# A nanobody against an actinomycete EthD domain

The surface that the binder covered on this EthD domain-containing protein from Actinomycetes consists of a helix, a short loop and the β-strand that follows. It mixes charged and nonpolar side chains with exposed backbone groups. All structures and outcomes here were computed, with modelled complexes and their interface scores standing in for binding measurements.

Target sequence: MTRSVLAVLARAVPGRLEEFRRWYDEVHIPELRSRYPEIVEVERHDVAKPTVDGVPEADGAPPGPDSVAIYLVEGSASDLWSRMSTDRTLSTSKAFDYSSVRVICGSG

Starting nanobody (VHH): QVQLQESGGGLVQPGGSLRLSCTASESVSSIQVEGWYRQISGKERELVARIDIALDKIDYSDSVKGRFTITRDNTKNTVYLQMNSLKRGDTAVYYCNAGVWTSGRWRRIWGQGTQVTVSS

Residues are numbered sequentially along each chain, without an antibody numbering scheme. At the start, the binder's CDR3 lay along target residues V40 to E43, while CDR2 faced the helix around P30 and S34. Each mutant was made from the best design so far and compared with it. All swaps are in the binder.

## 1. D52→N and W106→Y

D52 in CDR2 only grazed target P30 and S34. W106 in CDR3 packed against target R33, I39, E41 and V42, and its backbone hydrogen-bonded to that of V42.

The mutant was predicted to bind far more weakly and was dropped. It had no reliable pose from which to read new contacts. Tyrosine may cover too little of the surface that tryptophan occupied, although the lost charge at 52 could also have mattered.

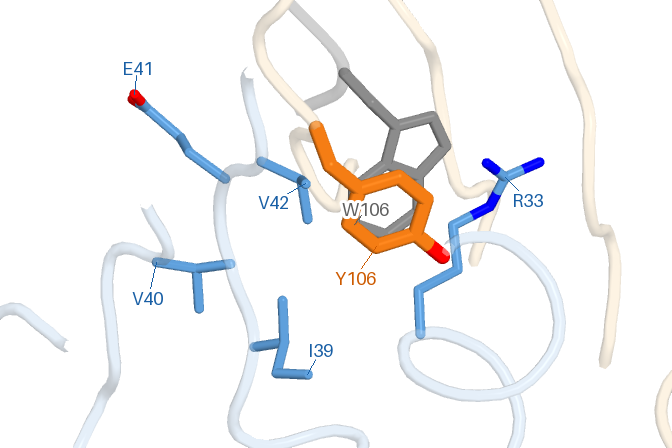
W106→Y, overlaid on the earlier pose near target R33 and I39 to V42, with the old side chain gray, the new one orange and target residues blue. Each close-up shows one of several predicted models, with close polar atoms joined by dashes; the text follows the consensus of the predictions, so the two can differ.

## 2. E34→I and L55→W

E34 in CDR1 formed a salt bridge with target R33, and L55 in CDR2 rested on V27 and E31 of the target helix.

The calculation strongly disfavored the pair and could not place the binder with confidence. Isoleucine cannot form a salt bridge, and tryptophan may have crowded the helix, but the two effects were not separated.

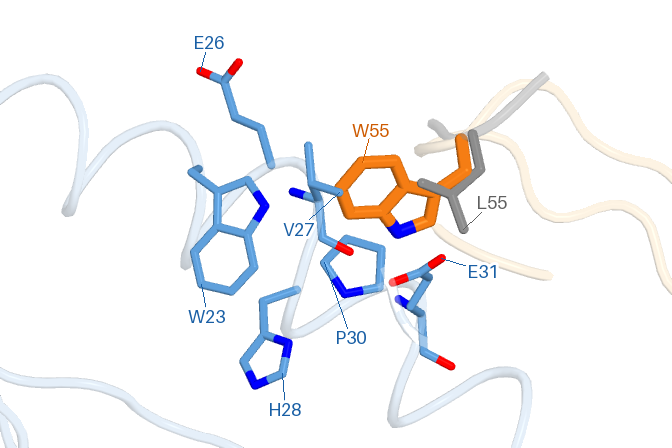
L55→W, overlaid on the earlier pose beside target V27, P30 and E31.

## 3. W101→F and W106→Y

This mutant reduced the size of two CDR3 aromatics. W101 only brushed target R33, whereas W106 lay across R33, I39, E41 and V42.

By the score it was far inferior, and its docking was uncertain. W106→Y, shared with the first mutant, was the likelier cause, though it was never tested alone.

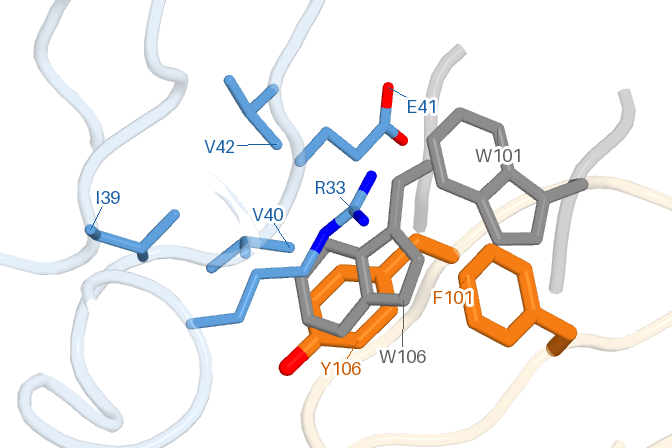
W106→Y and W101→F near target R33, I39, E41 and V42.

## 4. R105→Y and W106→H

R105 in CDR3 made a salt bridge with target E41 and packed on E43. Its neighbor W106 covered the patch around I39 and V42.

These swaps were predicted to weaken binding greatly, and no dependable complex emerged. Removing a positive charge beside the glutamates while shrinking the ring at 106 plausibly undermined the hold on the strand.

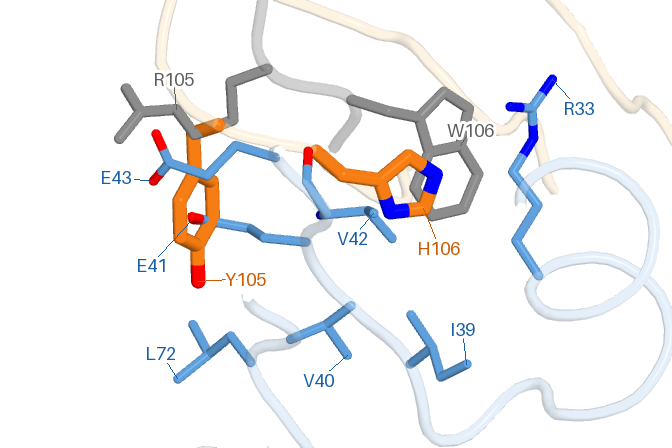
W106→H and R105→Y, overlaid on the earlier pose along target R33 and I39 to E43.

## 5. L55→R and G104→N

L55 lay against target V27 and E31. G104 in CDR3, having no side chain, made only glancing contact with V42 and E43.

The mutant was predicted to bind more tightly and became the best design so far. N104 hydrogen-bonded to target H45 and the backbone of R44, while R55 found no stable partner. Binder W110 also came to pack on target P37. The asparagine amide probably helped by extending polar contact along the strand, although a contribution from R55 was not excluded.

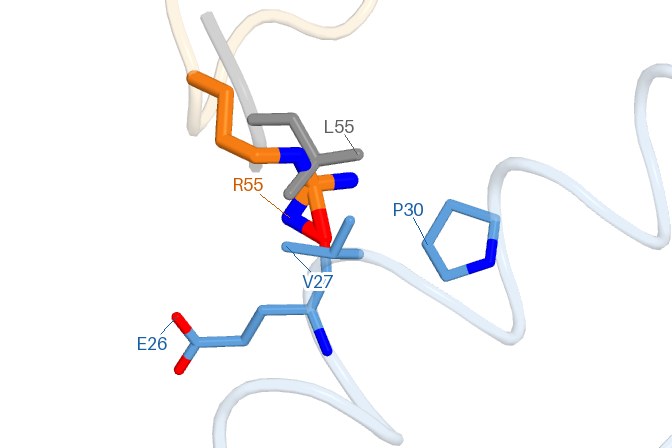
L55→R near target E26, V27 and P30, with the previous binder overlaid on the new pose.

## 6. R50→L and N104→F

R50 in CDR2 packed on target S34 and hydrogen-bonded to it. N104 engaged target H45 and the R44 backbone.

Together the swaps were heavily disfavored by the calculation, which left the binder's position unresolved. Neither leucine nor phenylalanine can hydrogen-bond through its side chain, so polar contacts were presumably lost at both ends of the site.

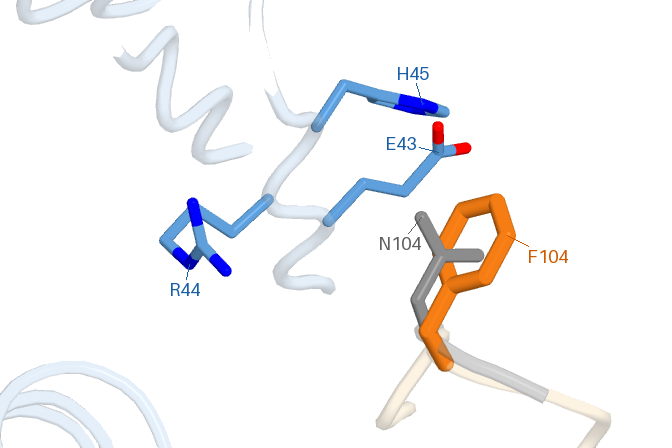
N104→F beside target E43, R44 and H45.

## 7. D52→T and R108→K

D52 had no persistent contact with the target. R108 in CDR3 hydrogen-bonded to the backbone of target R33, P37 and I39, packed on P37 and V40, and paired its own backbone with that of V40.

Predicted binding was much weaker, and the model gave no trustworthy pose. Lysine keeps the charge but lacks the broad guanidinium group that can reach several carbonyls at once. That may explain the loss, though D52→T could have contributed.

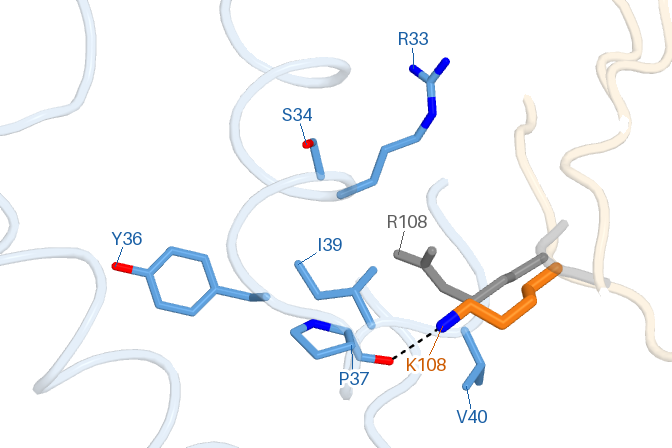
R108→K among target R33, S34, Y36, P37, I39 and V40.

## 8. R108→N

Here R108 was changed alone. Its side chain had reached the target backbone at R33, P37 and I39, where the helix gives way to the loop.

The mutant was far inferior by the score and lacked a convincing docked position. The single swap showed that this design depended on the arginine, perhaps because asparagine was too short to reach the same carbonyls in this arrangement.

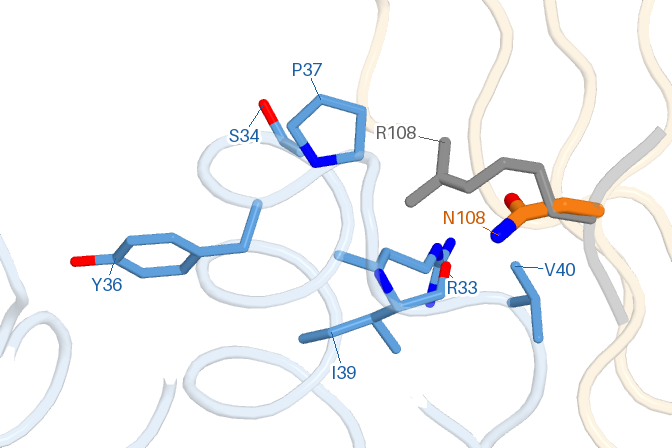
R108→N, overlaid on the earlier pose near target R33, P37, I39 and V40.

## 9. R107→G and R108→H

R107 in CDR3 packed against target E41, while R108 held the backbone of the target loop.

A large weakening of binding was predicted, with no well-defined complex. Histidine has less reach than arginine, and glycine both removes a packing side chain and may loosen CDR3. Either change could have been responsible.

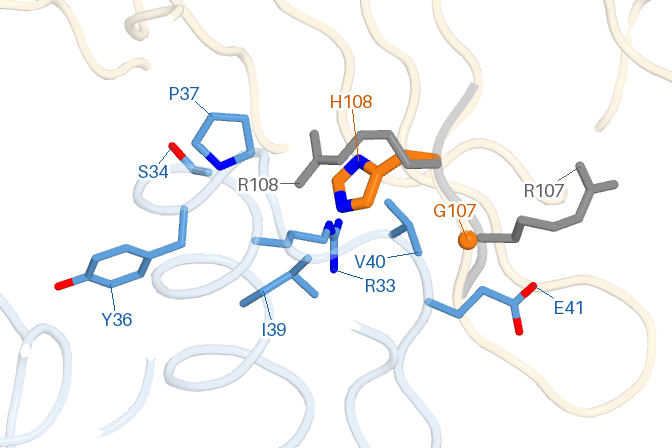
R108→H and R107→G, overlaid on the earlier pose near target R33, P37 and I39 to E41.

## 10. R50→M and R108→F

Both arginines donated hydrogen bonds, R50 to target S34 and R108 to the backbone of R33, P37 and I39.

The calculation disfavored this mutant by a wide margin and did not settle on a pose. The nonpolar replacements probably left those target oxygens without partners.

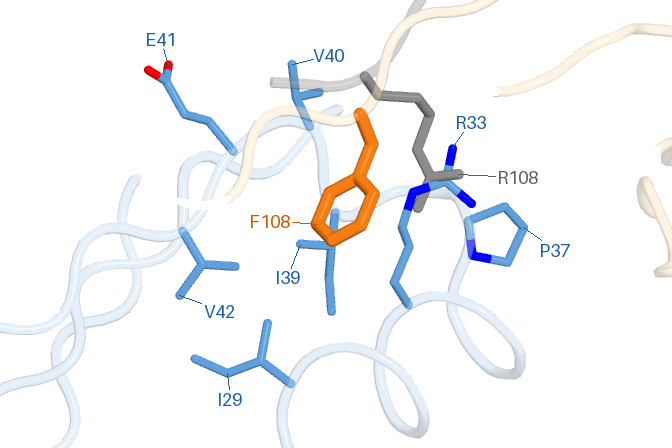
R108→F near target I29, R33, P37 and I39 to V42.

## 11. R55→L and R108→Q

R55, which had no lasting target contact, reverted to leucine. Glutamine replaced R108 at the target loop around P37 and I39.

The mutant was expected to bind far more weakly, and its placement was unreliable. Leucine at 55 had been compatible with the starting pose, so suspicion fell mainly on glutamine, which is shorter than arginine and uncharged.

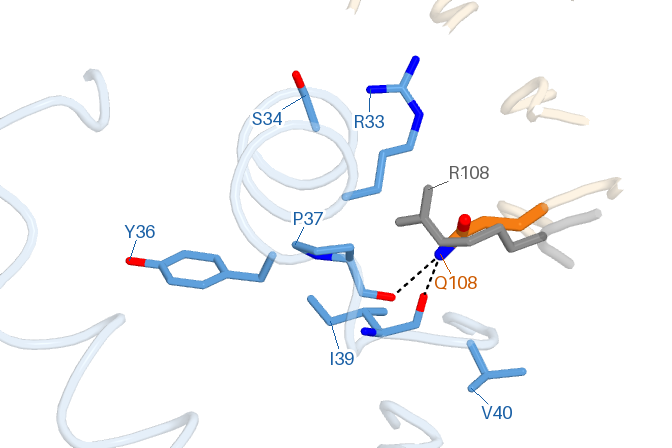
R108→Q beside target R33, Y36, P37, I39 and V40.

## 12. R50→H and W101→I

R50 both packed on and hydrogen-bonded to target S34. W101 made only marginal contact with R33.

This mutant was superior by the score, and both swaps were carried forward. H50 kept the packing on S34 without the hydrogen bond, and I101 still only skimmed R33. Elsewhere, binder N104 gained a backbone-to-backbone hydrogen bond with target R44, and binder R108 reached the backbone of Y36. The smaller side chains may have let CDR3 settle better, but neither swap could be credited alone.

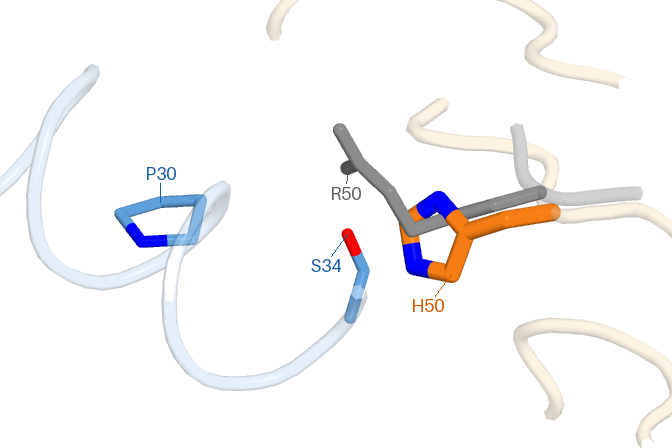
R50→H next to target P30 and S34.

## 13. I101→R

I101 sat at the margin of the interface, in slight contact with target R33.

The swap was predicted to strengthen binding, giving a new best design so far. R101 lay close to target R33, a pairing of like charges that would normally repel, so the contacts did not explain the gain. General attraction to nearby acidic residues such as target D25 was possible, but no salt bridge appeared in this model.

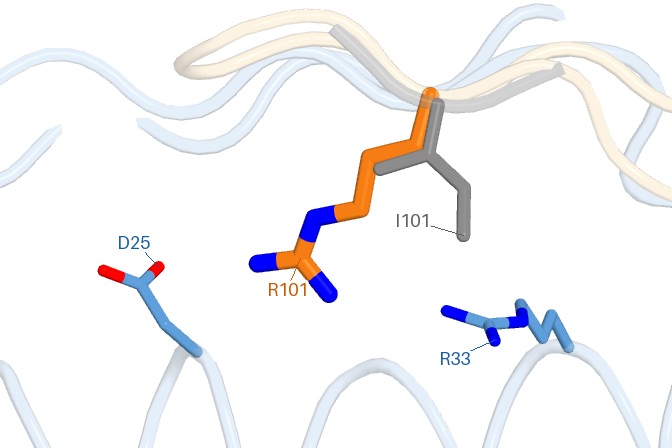
I101→R with target D25 and R33.

## 14. V33→A and R108→N

Binder V33 in CDR1 had no consistent contact with the target. R108 hydrogen-bonded to the backbone of target R33, Y36, P37 and I39 and packed on P37 and V40.

The calculation favored the mutant, and both swaps were kept. Binder A33 lightly touched target R33. N108 packed on and hydrogen-bonded to that arginine, while retaining hydrogen bonds to the backbone of R33, I39 and V40.

The surrounding contacts reorganized. Target R33 gained a hydrogen bond from binder N97, lost its contacts with binder E34 and W106, and no longer sat close to R101. Target D25 now formed a salt bridge with R101 and packed against W106.

R108→N had been strongly disfavored in mutant 8, so its effect evidently depended on context. Some combination of A33, H50 and R101 probably allowed an arrangement in which the shorter amide fitted against target R33.

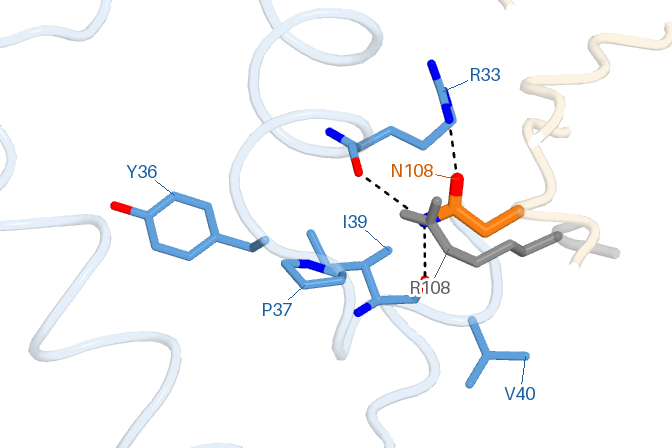
R108→N among target R33, Y36, P37, I39 and V40.

## 15. R105→S and W106→I

R105 now formed salt bridges with target E41 and E43. W106 packed on D25, I29, V42 and R44 and kept its backbone hydrogen bond to V42.

Much weaker binding was predicted, and no credible pose was found. Serine cannot balance the glutamates' charge, and isoleucine is probably too small to span helix and strand as the indole ring did.

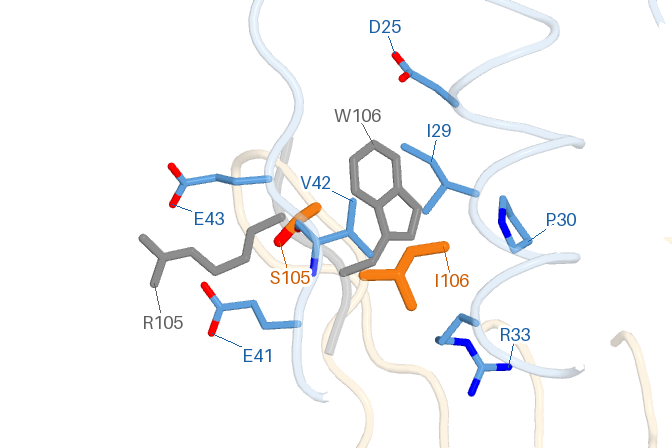
W106→I and R105→S, overlaid on the earlier pose near target D25, I29 and E41 to E43.

## 16. R55→L and N104→G

These swaps restored two starting residues. R55 had been grazing target E26 and V27, while N104 hydrogen-bonded to H45 and the R44 backbone.

The reversion was far inferior by the score. L55 made no stable contact, and G104 kept only the backbone-to-backbone bond with R44. In agreement with mutant 5, this pointed to the asparagine side chain, although positions 55 and 104 had again changed together.

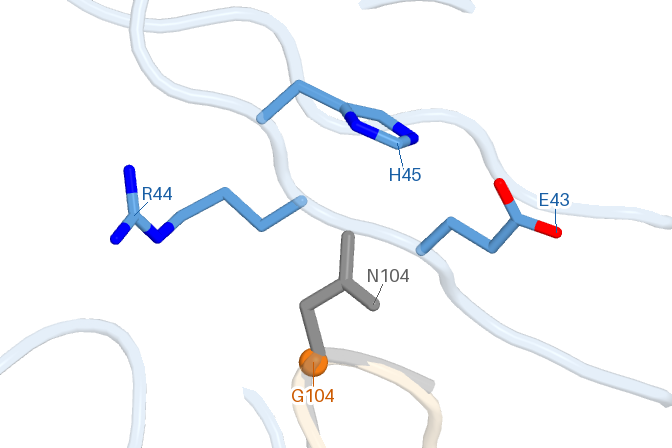
N104→G beside target E43, R44 and H45.

## 17. A98→Y and G99→T

A98 and G99, small residues near the start of CDR3, were each in faint contact with target R33.

Enlarging them was predicted to weaken binding sharply. T99 packed on R33, but Y98 found no steady partner. Binder R105 lost its salt bridge with target E43, and N108 lost its hydrogen bond to the R33 backbone. The added bulk may have nudged CDR3 out of place.

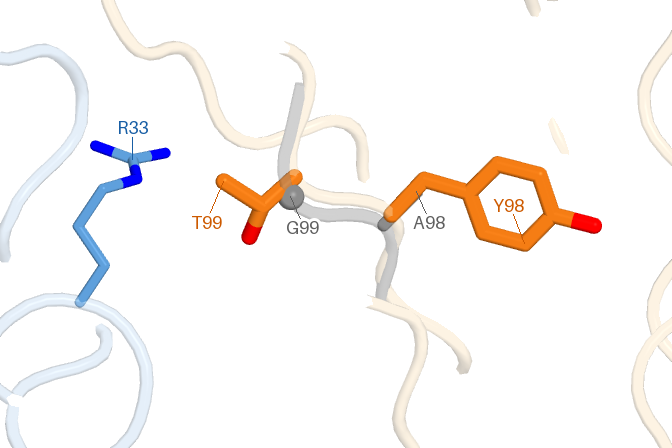
G99→T and A98→Y near target R33.

## What the predictions favor at this site

The best design overall was mutant 14, carrying V33→A, R50→H, L55→R, W101→R, G104→N and R108→N. It was predicted to bind far more tightly than the starting nanobody, with a confidently modelled interface.

Final sequence: QVQLQESGGGLVQPGGSLRLSCTASESVSSIQAEGWYRQISGKERELVAHIDIARDKIDYSDSVKGRFTITRDNTKNTVYLQMNSLKRGDTAVYYCNAGVRTSNRWRNIWGQGTQVTVSS

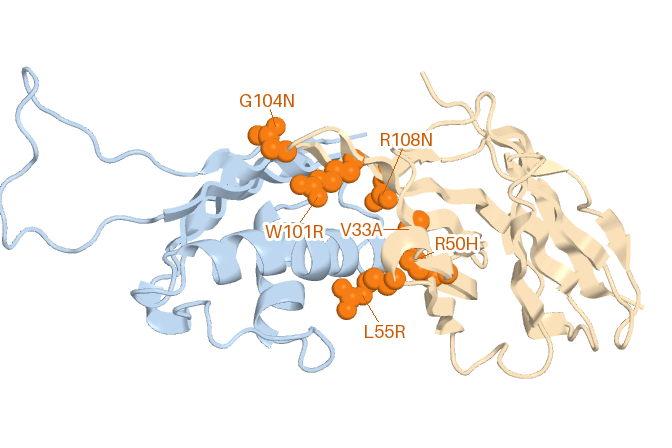
The final complex, with the target pale blue, the binder pale orange and side chains that differ from the start as orange spheres.

The predictions favored a CDR3 that paired its backbone with target V40, V42 and R44. Along it, they favored a small polar amide at 104 for target R44 and H45, a positive residue at 105 for E41 and E43, and tryptophan at 106 to span helix and strand. Binder R107 added packing on E41.

On the helix side, arginine at 101 complemented target D25, and binder N97 and N108 hydrogen-bonded to R33. Position 108 appeared to need a donor matched to its surroundings: arginine in the earlier designs, asparagine after other positions had changed. Binder H50 packed on target S34, and framework residues Y37, R45 and W110 covered P37.

The calculations argued against smaller residues at 106, loss of charge at 105, nonpolar residues at 50, 104 or 108, and added bulk at 98 and 99. These warnings came from paired swaps, so each is less certain for its individual position.